# Edits to a minibinder against an AsnC/Lrp ligand-binding domain

The target was the transcription regulator AsnC/Lrp ligand binding domain-containing protein.

Target sequence: MAANAYVLVNIEPAMTREVVDRLNSISGAAVREVLGPYDAVVELEAGTVEDITEIMRHRIRPINGVTNTVTCLWFTNSV

Starting binder sequence: MSEEMREKLREMMVKVREMEKQGYSDEEIHDFIIKYFKEHEDVFGKFQMDGYDPENFTPEQRKQMVEPMKIIGEAFGLDKPQ

The predicted pose of the binder on its target:
Amino acid sequence: MAANAYVLVNIEPAMTREVVDRLNSISGAAVREVLGPYDAVVELEAGTVEDITEIMRHRIRPINGVTNTVTCLWFTNSV
Amino acid sequence: MSEEMREKLREMMVKVREMEKQGYSDEEIHDFIIKYFKEHEDVFGKFQMDGYDPENFTPEQRKQMVEPMKIIGEAFGLDKPQ
């Protein structure tokens, strides 16, 4: 059983490099910087939805320079 | 993410891009996306979004989902055929 999620992130412009480096250090995360109303998208994979929530709450949101996290779309494979 | 799941997302996003080119509204594209996830529950499992009930989207929510999905597709190369 696995869970996957996409998280849209706004980042303080002066801190983009530091934040992206911190996001890239998260196990199970793939980060892409984007143009438009968001600054990055994080693709997460973990064992459960609870693990995804823990990553968002304790690894992503506390990063200095993350100003917003919006729309956590996730899937729970029922196998 | 499994290769099967990634391929299904790509199929969906290619169709979303085509629907945009043909002039479909954001509400119509949103409804397609929801239907697609429901039709492929064997691959995706249950679909969830923060603050949204997949059975009851407001008109504003039906407009707001399309842009995030397009951003995700572009960021991870899911909006182009292989």

All structures and effects described here were predicted by computation, and none was measured experimentally.

## M1A, V43L and D50N

Editing the starting binder with M1A, V43L and D50N was expected to reduce affinity. M1 had rested against target N4 and Y6, whereas alanine made no lasting contact, and neither did L43. N50 hydrogen-bonded to the backbone of target W74, but the binder shifted and its R6 lost a salt bridge to target E43. The starting design remained the template.

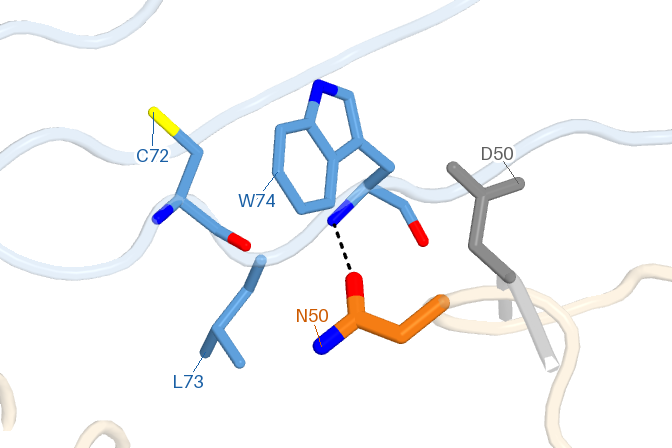
D50N near target C72, L73 and W74, with the old binder overlaid on the new pose, the old side chain gray, the new one orange and target residues blue. Dashes in these pictures mark polar contacts in a single prediction; only those that persist from model to model count as bonds in the text.

## F37W, K46R and F76E

Together, F37W, K46R and F76E were expected to reduce affinity sharply, and no reliable binding mode emerged. F37 had touched target F75, and K46 had paired with the backbone of target T76. Binder F76 had lain against target Y6, A30, R32, V41 and E43. A carboxylate would plausibly suit that partly nonpolar site poorly, although its effect was not isolated.

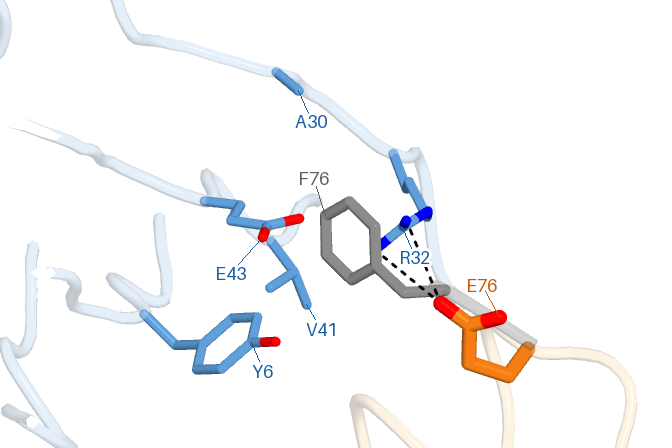
F76E with target Y6, A30, R32, V41 and E43.

## R6Q and F47I

The variant carrying R6Q and F47I was expected to reduce affinity. Isoleucine preserved the strand's contact with target F75, but neutral glutamine in the first helix could not replace the salt bridge to target E43, which may account for the decline.

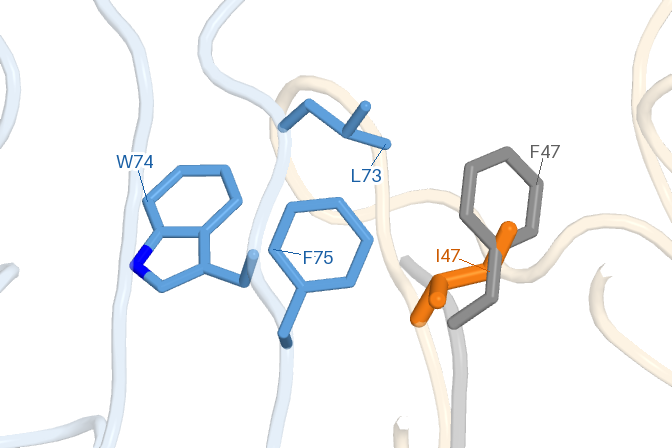
F47I beside target L73, W74 and F75.

## F37N

A large reduction in affinity was expected from F37N alone, which left the binder without a dependable pose. A small polar amide in the second helix probably could not supply the nonpolar surface that phenylalanine had offered target F75.

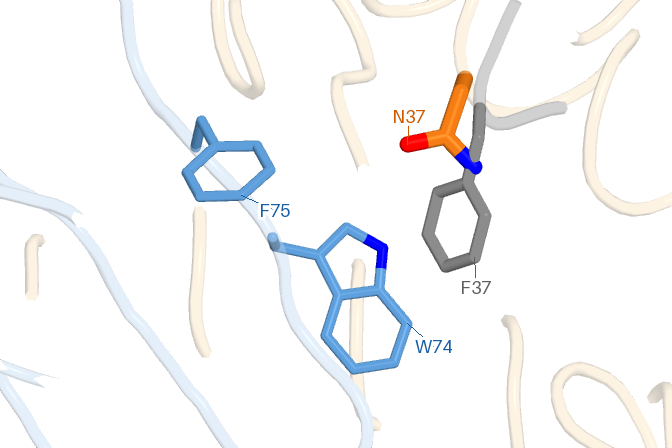
F37N near target W74 and F75.

## F47L and M69Q

Combining F47L with M69Q was also expected to reduce affinity greatly, with no credible placement of the binder. F47 had contacted target F75, and M69, in the third helix, had contacted target L73. Either the lost ring or the added polarity could have disrupted this hydrophobic packing.

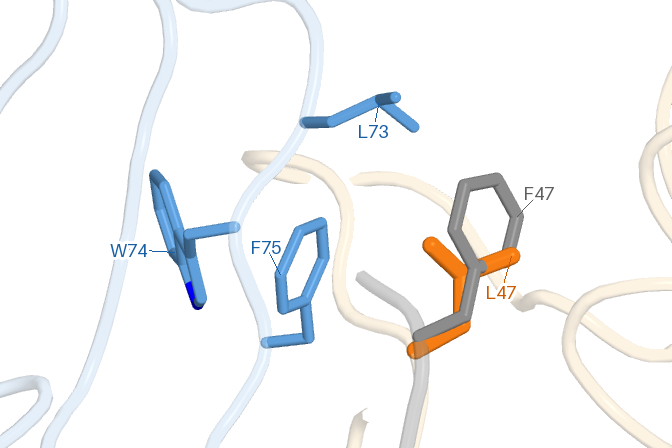
F47L beside target L73, W74 and F75.

## F37Y

F37Y was expected to reduce affinity. Tyrosine still met target F75, while binder I71 lost contact with target Y38. Considered alongside F37N, this suggested that position 37 tolerated polar groups poorly, even a hydroxyl on an intact ring.

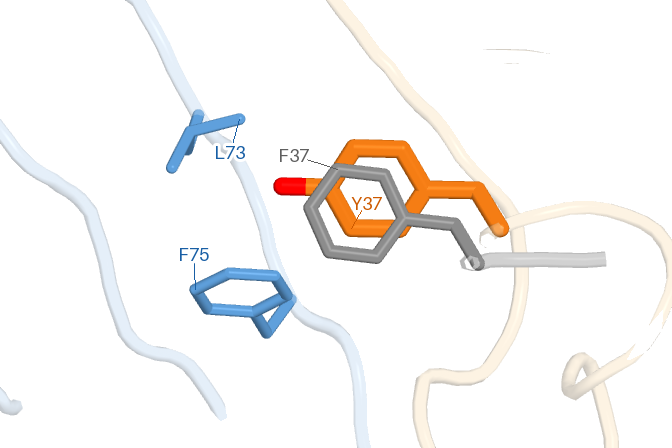
F37Y with target L73 and F75.

## E4K and D50N

The pairing of E4K and D50N was expected to enhance affinity, and this variant became the template. Neither residue at position 4 engaged the target steadily. D50 had only grazed target C72 and W74, whereas N50 lay against target V70 and paired with the backbone of target T71. Binder K46 now paired with target F75, and F47 met target C72 and W74, suggesting a new register between the strands. Neither edit could be credited individually, particularly as D50N had also appeared in an unfavorable combination.

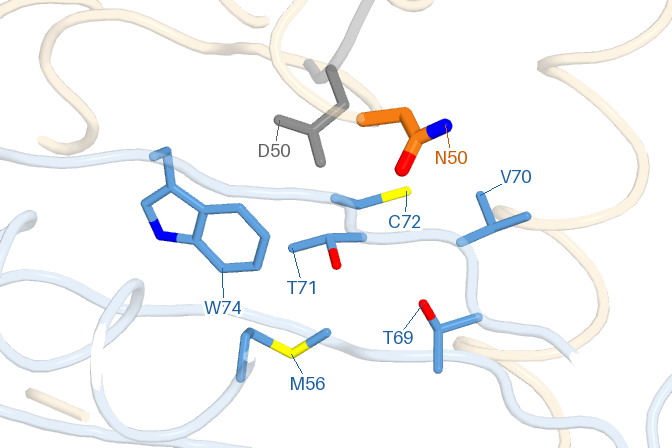
D50N among target M56, T69, V70, T71, C72 and W74.

## F44Q, K46L and M69I

Affinity was expected to fall with F44Q, K46L and M69I. Q44 gained a hydrogen bond to target N77 but gave up the phenylalanine's packing against target W74. The backbone partner of position 46 changed from target F75 to L73, and I69 made only marginal contact. Binder F47 also left target W74, so the new polar bond apparently did not compensate for the disturbed packing.

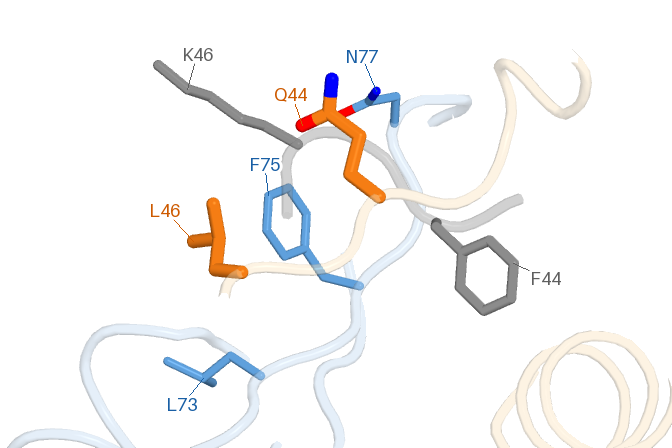
F44Q and K46L near target L73, F75 and N77, with the old binder overlaid on the new pose.

## E74K

The single edit E74K was expected to reduce affinity substantially. Neither side chain at this third-helix position held a stable target contact, yet the binder moved, separating F44 from target W74 and K46 from the backbone of target F75. Direct contacts did not explain why. The charge reversal may have acted within the binder or over a longer range.

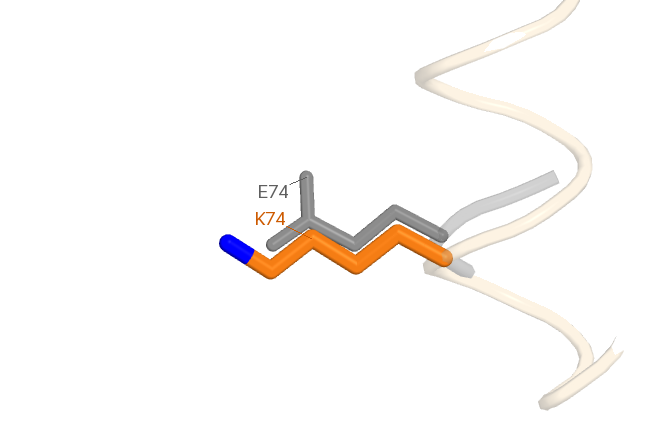
E74K, with no target residue close enough to be drawn.

## Q48V

Q48V was expected to enhance affinity and was carried into the template. Valine retained the backbone pairing with target L73 and added side-chain packing against target L73 and F75. Being hydrophobic and branched at the beta carbon, it probably suited both these neighbors and the strand conformation.

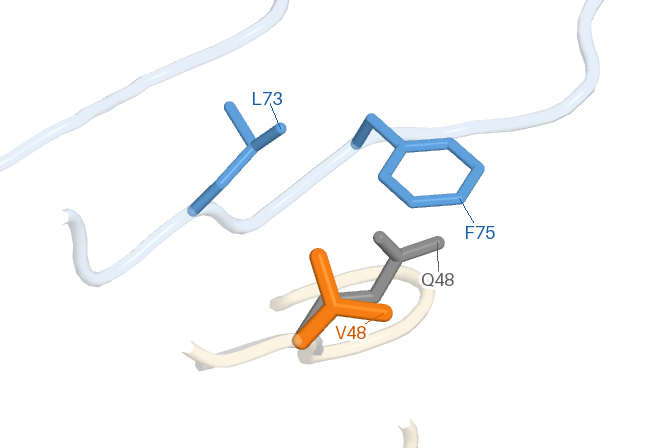
Q48V against target L73 and F75.

## F44A, G45A and A75L

With F44A, G45A and A75L, affinity was expected to drop steeply, and the complex could not be modelled reliably. The edits removed a ring that had contacted target W74, restricted a flexible loop glycine and enlarged the alanine facing target R32. Lost packing, strain or crowding could each have contributed.

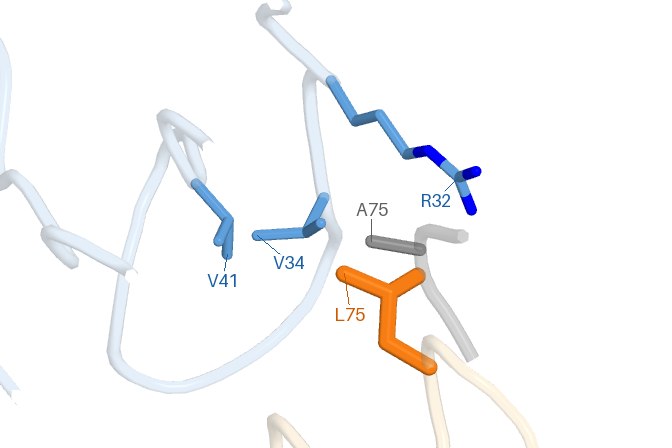
A75L near target R32, V34 and V41.

## R6K, L9I and F44H

A marked reduction in affinity was expected for R6K, L9I and F44H. The salt bridge from position 6 moved from target E43 to E45, and both I9 and the more polar H44 touched target W74. Binder M1, however, lost its hold on target N4, Y6 and E45. Rearrangement of the amino terminus may therefore have mattered, though no single edit could be blamed.

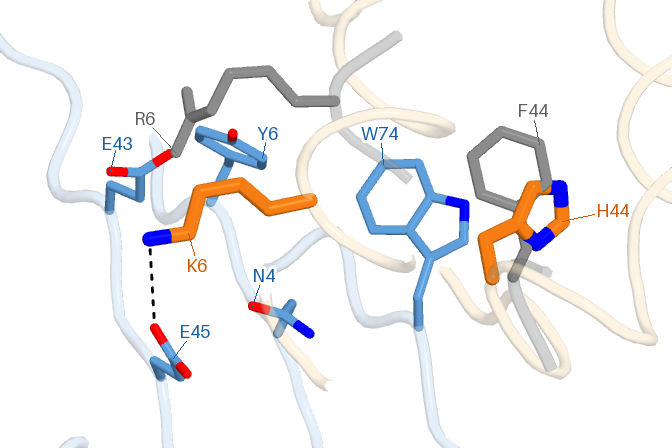
R6K and F44H with target N4, Y6, E43, E45 and W74.

## F37L and N50D

F37L with N50D was expected to leave affinity essentially unchanged, and the template was kept. Leucine contacted target W74 as phenylalanine had, consistent with a need for nonpolar character rather than a ring at position 37. Aspartate preserved the contacts of N50 with target V70 and T71, so asparagine appeared dispensable in this background.

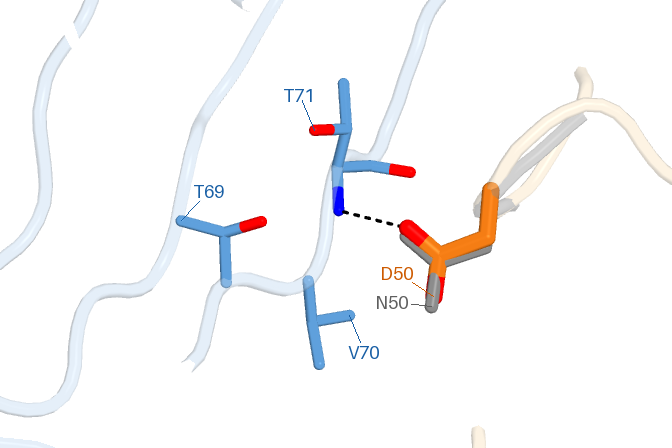
N50D beside target T69, V70 and T71.

## K46I and F76L

Introducing K46I and F76L was expected to reduce affinity severely. I46 kept the backbone pairing and packing with target F75. In contrast, L76 reached only target Y6, abandoning target A30, R32, V41 and E43. The likelier cause was thus that leucine was too small to cover the site occupied by the ring.

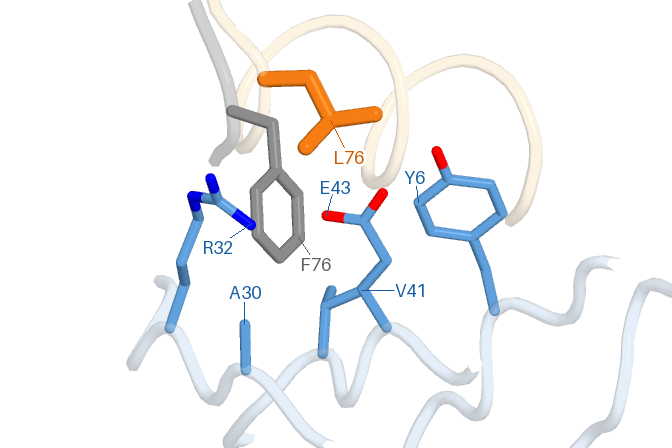
F76L with target Y6, A30, R32, V41 and E43.

## M5F, T58S and P68V

An enhancement of affinity was expected from M5F, T58S and P68V, and all three entered the template. F5 kept the methionine's contacts with target N4 and W74, while position 58 stayed off the interface. V68 touched target L8, as proline had, and also reached target Y38, to which binder Q64 now hydrogen-bonded. Fuller packing or relief of proline's constraint on the third helix may have helped, but the contributions were not separated.

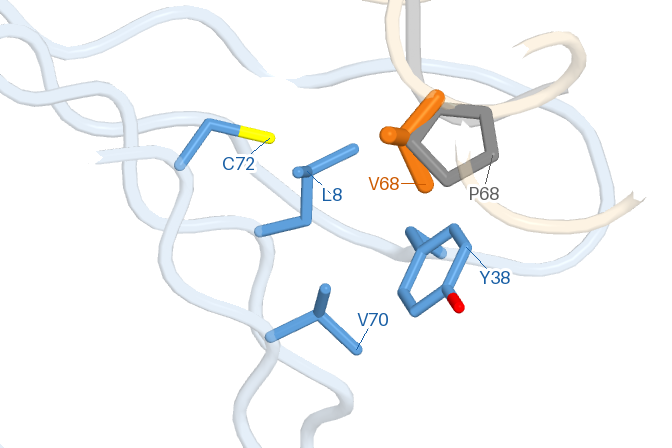
P68V among target L8, Y38, V70 and C72.

## V48T and M69A

V48T together with M69A was expected to reduce affinity. Threonine maintained the backbone pairing but lost the packing against target L73 and F75, and alanine no longer reached target C72 or W74. New backbone bonds from binder F44 and G45 to target F75 seemingly did not offset this loss of hydrophobic contact.

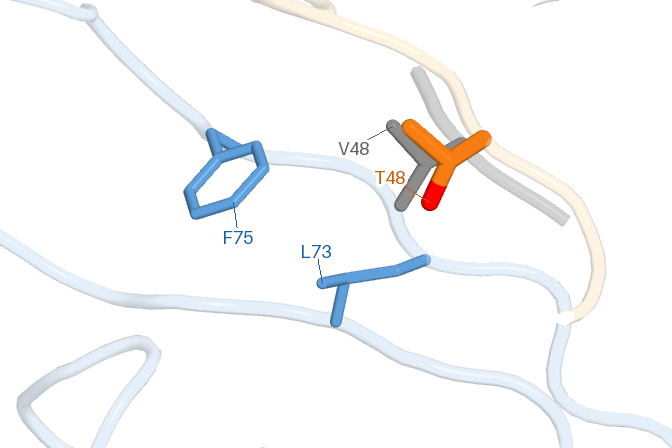
V48T beside target L73 and F75.

## I72V

Little change in affinity was expected from I72V, which was not adopted. The shorter side chain in the third helix retained target Y6 but lost target L8 and C72, suggesting that those contacts were individually dispensable.

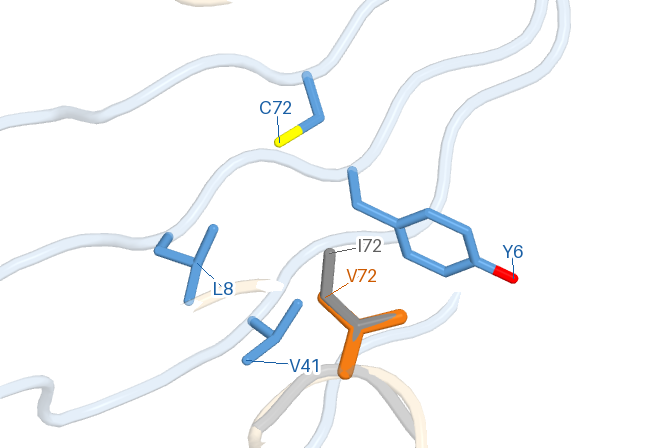
I72V with target Y6, L8, V41 and C72.

## V68Y

V68Y was expected to leave affinity about the same, so valine was retained. Tyrosine added contact with target V70 and a hydrogen bond to target Y38. Meanwhile, binder Q64 lost its own bond to that residue and M49 left target V70 and C72, so the gains and losses may have cancelled.

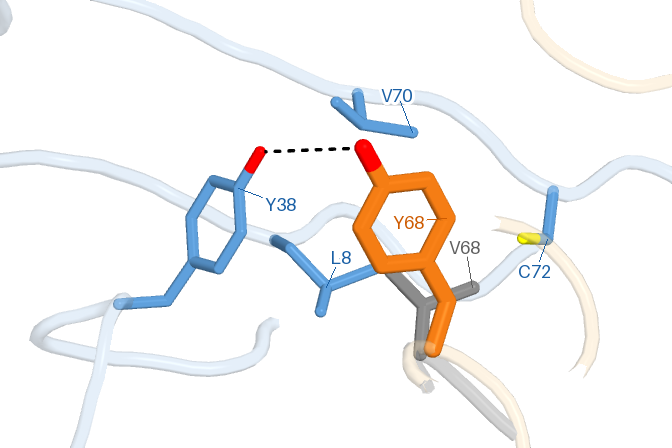
V68Y among target L8, Y38, V70 and C72.

## The resulting design and the target's preferences

The best design carried E4K, M5F, Q48V, D50N, T58S and P68V. Its interface was modelled with confidence, and it was expected to have far higher affinity than the starting binder.

Final binder sequence: MSEKFREKLREMMVKVREMEKQGYSDEEIHDFIIKYFKEHEDVFGKFVMNGYDPENFSPEQRKQMVEVMKIIGEAFGLDKPQ

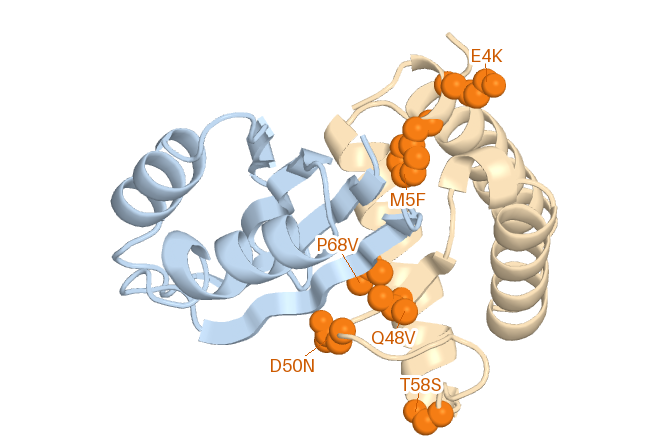
The final complex, with the target pale blue, the binder pale orange and side chains that differ from the start as orange spheres.

The predictions favored a binder whose residues 46 to 50 paired with the target backbone at T71, L73 and F75, with valine at position 48 covering target L73 and F75. Around target W74, they favored hydrophobic side chains at binder positions 5, 37, 44, 47 and 69. On the third helix, F76 appeared best kept as a large aromatic spanning target Y6, A30, R32, V41 and E43, while positions 68 and 72, near target L8, tolerated changes in size. At the amino terminus, the better designs retained M1 against target N4 and Y6, and R6 paired with target E43.

The clearest edits to avoid were polar replacements at binder position 37 and the charge reversal at binder E74. Less certainly, because these edits came in combinations, the predictions also disfavored shrinking F76, losing the R6 salt bridge, and making positions 44, 48 or 69 smaller or more polar.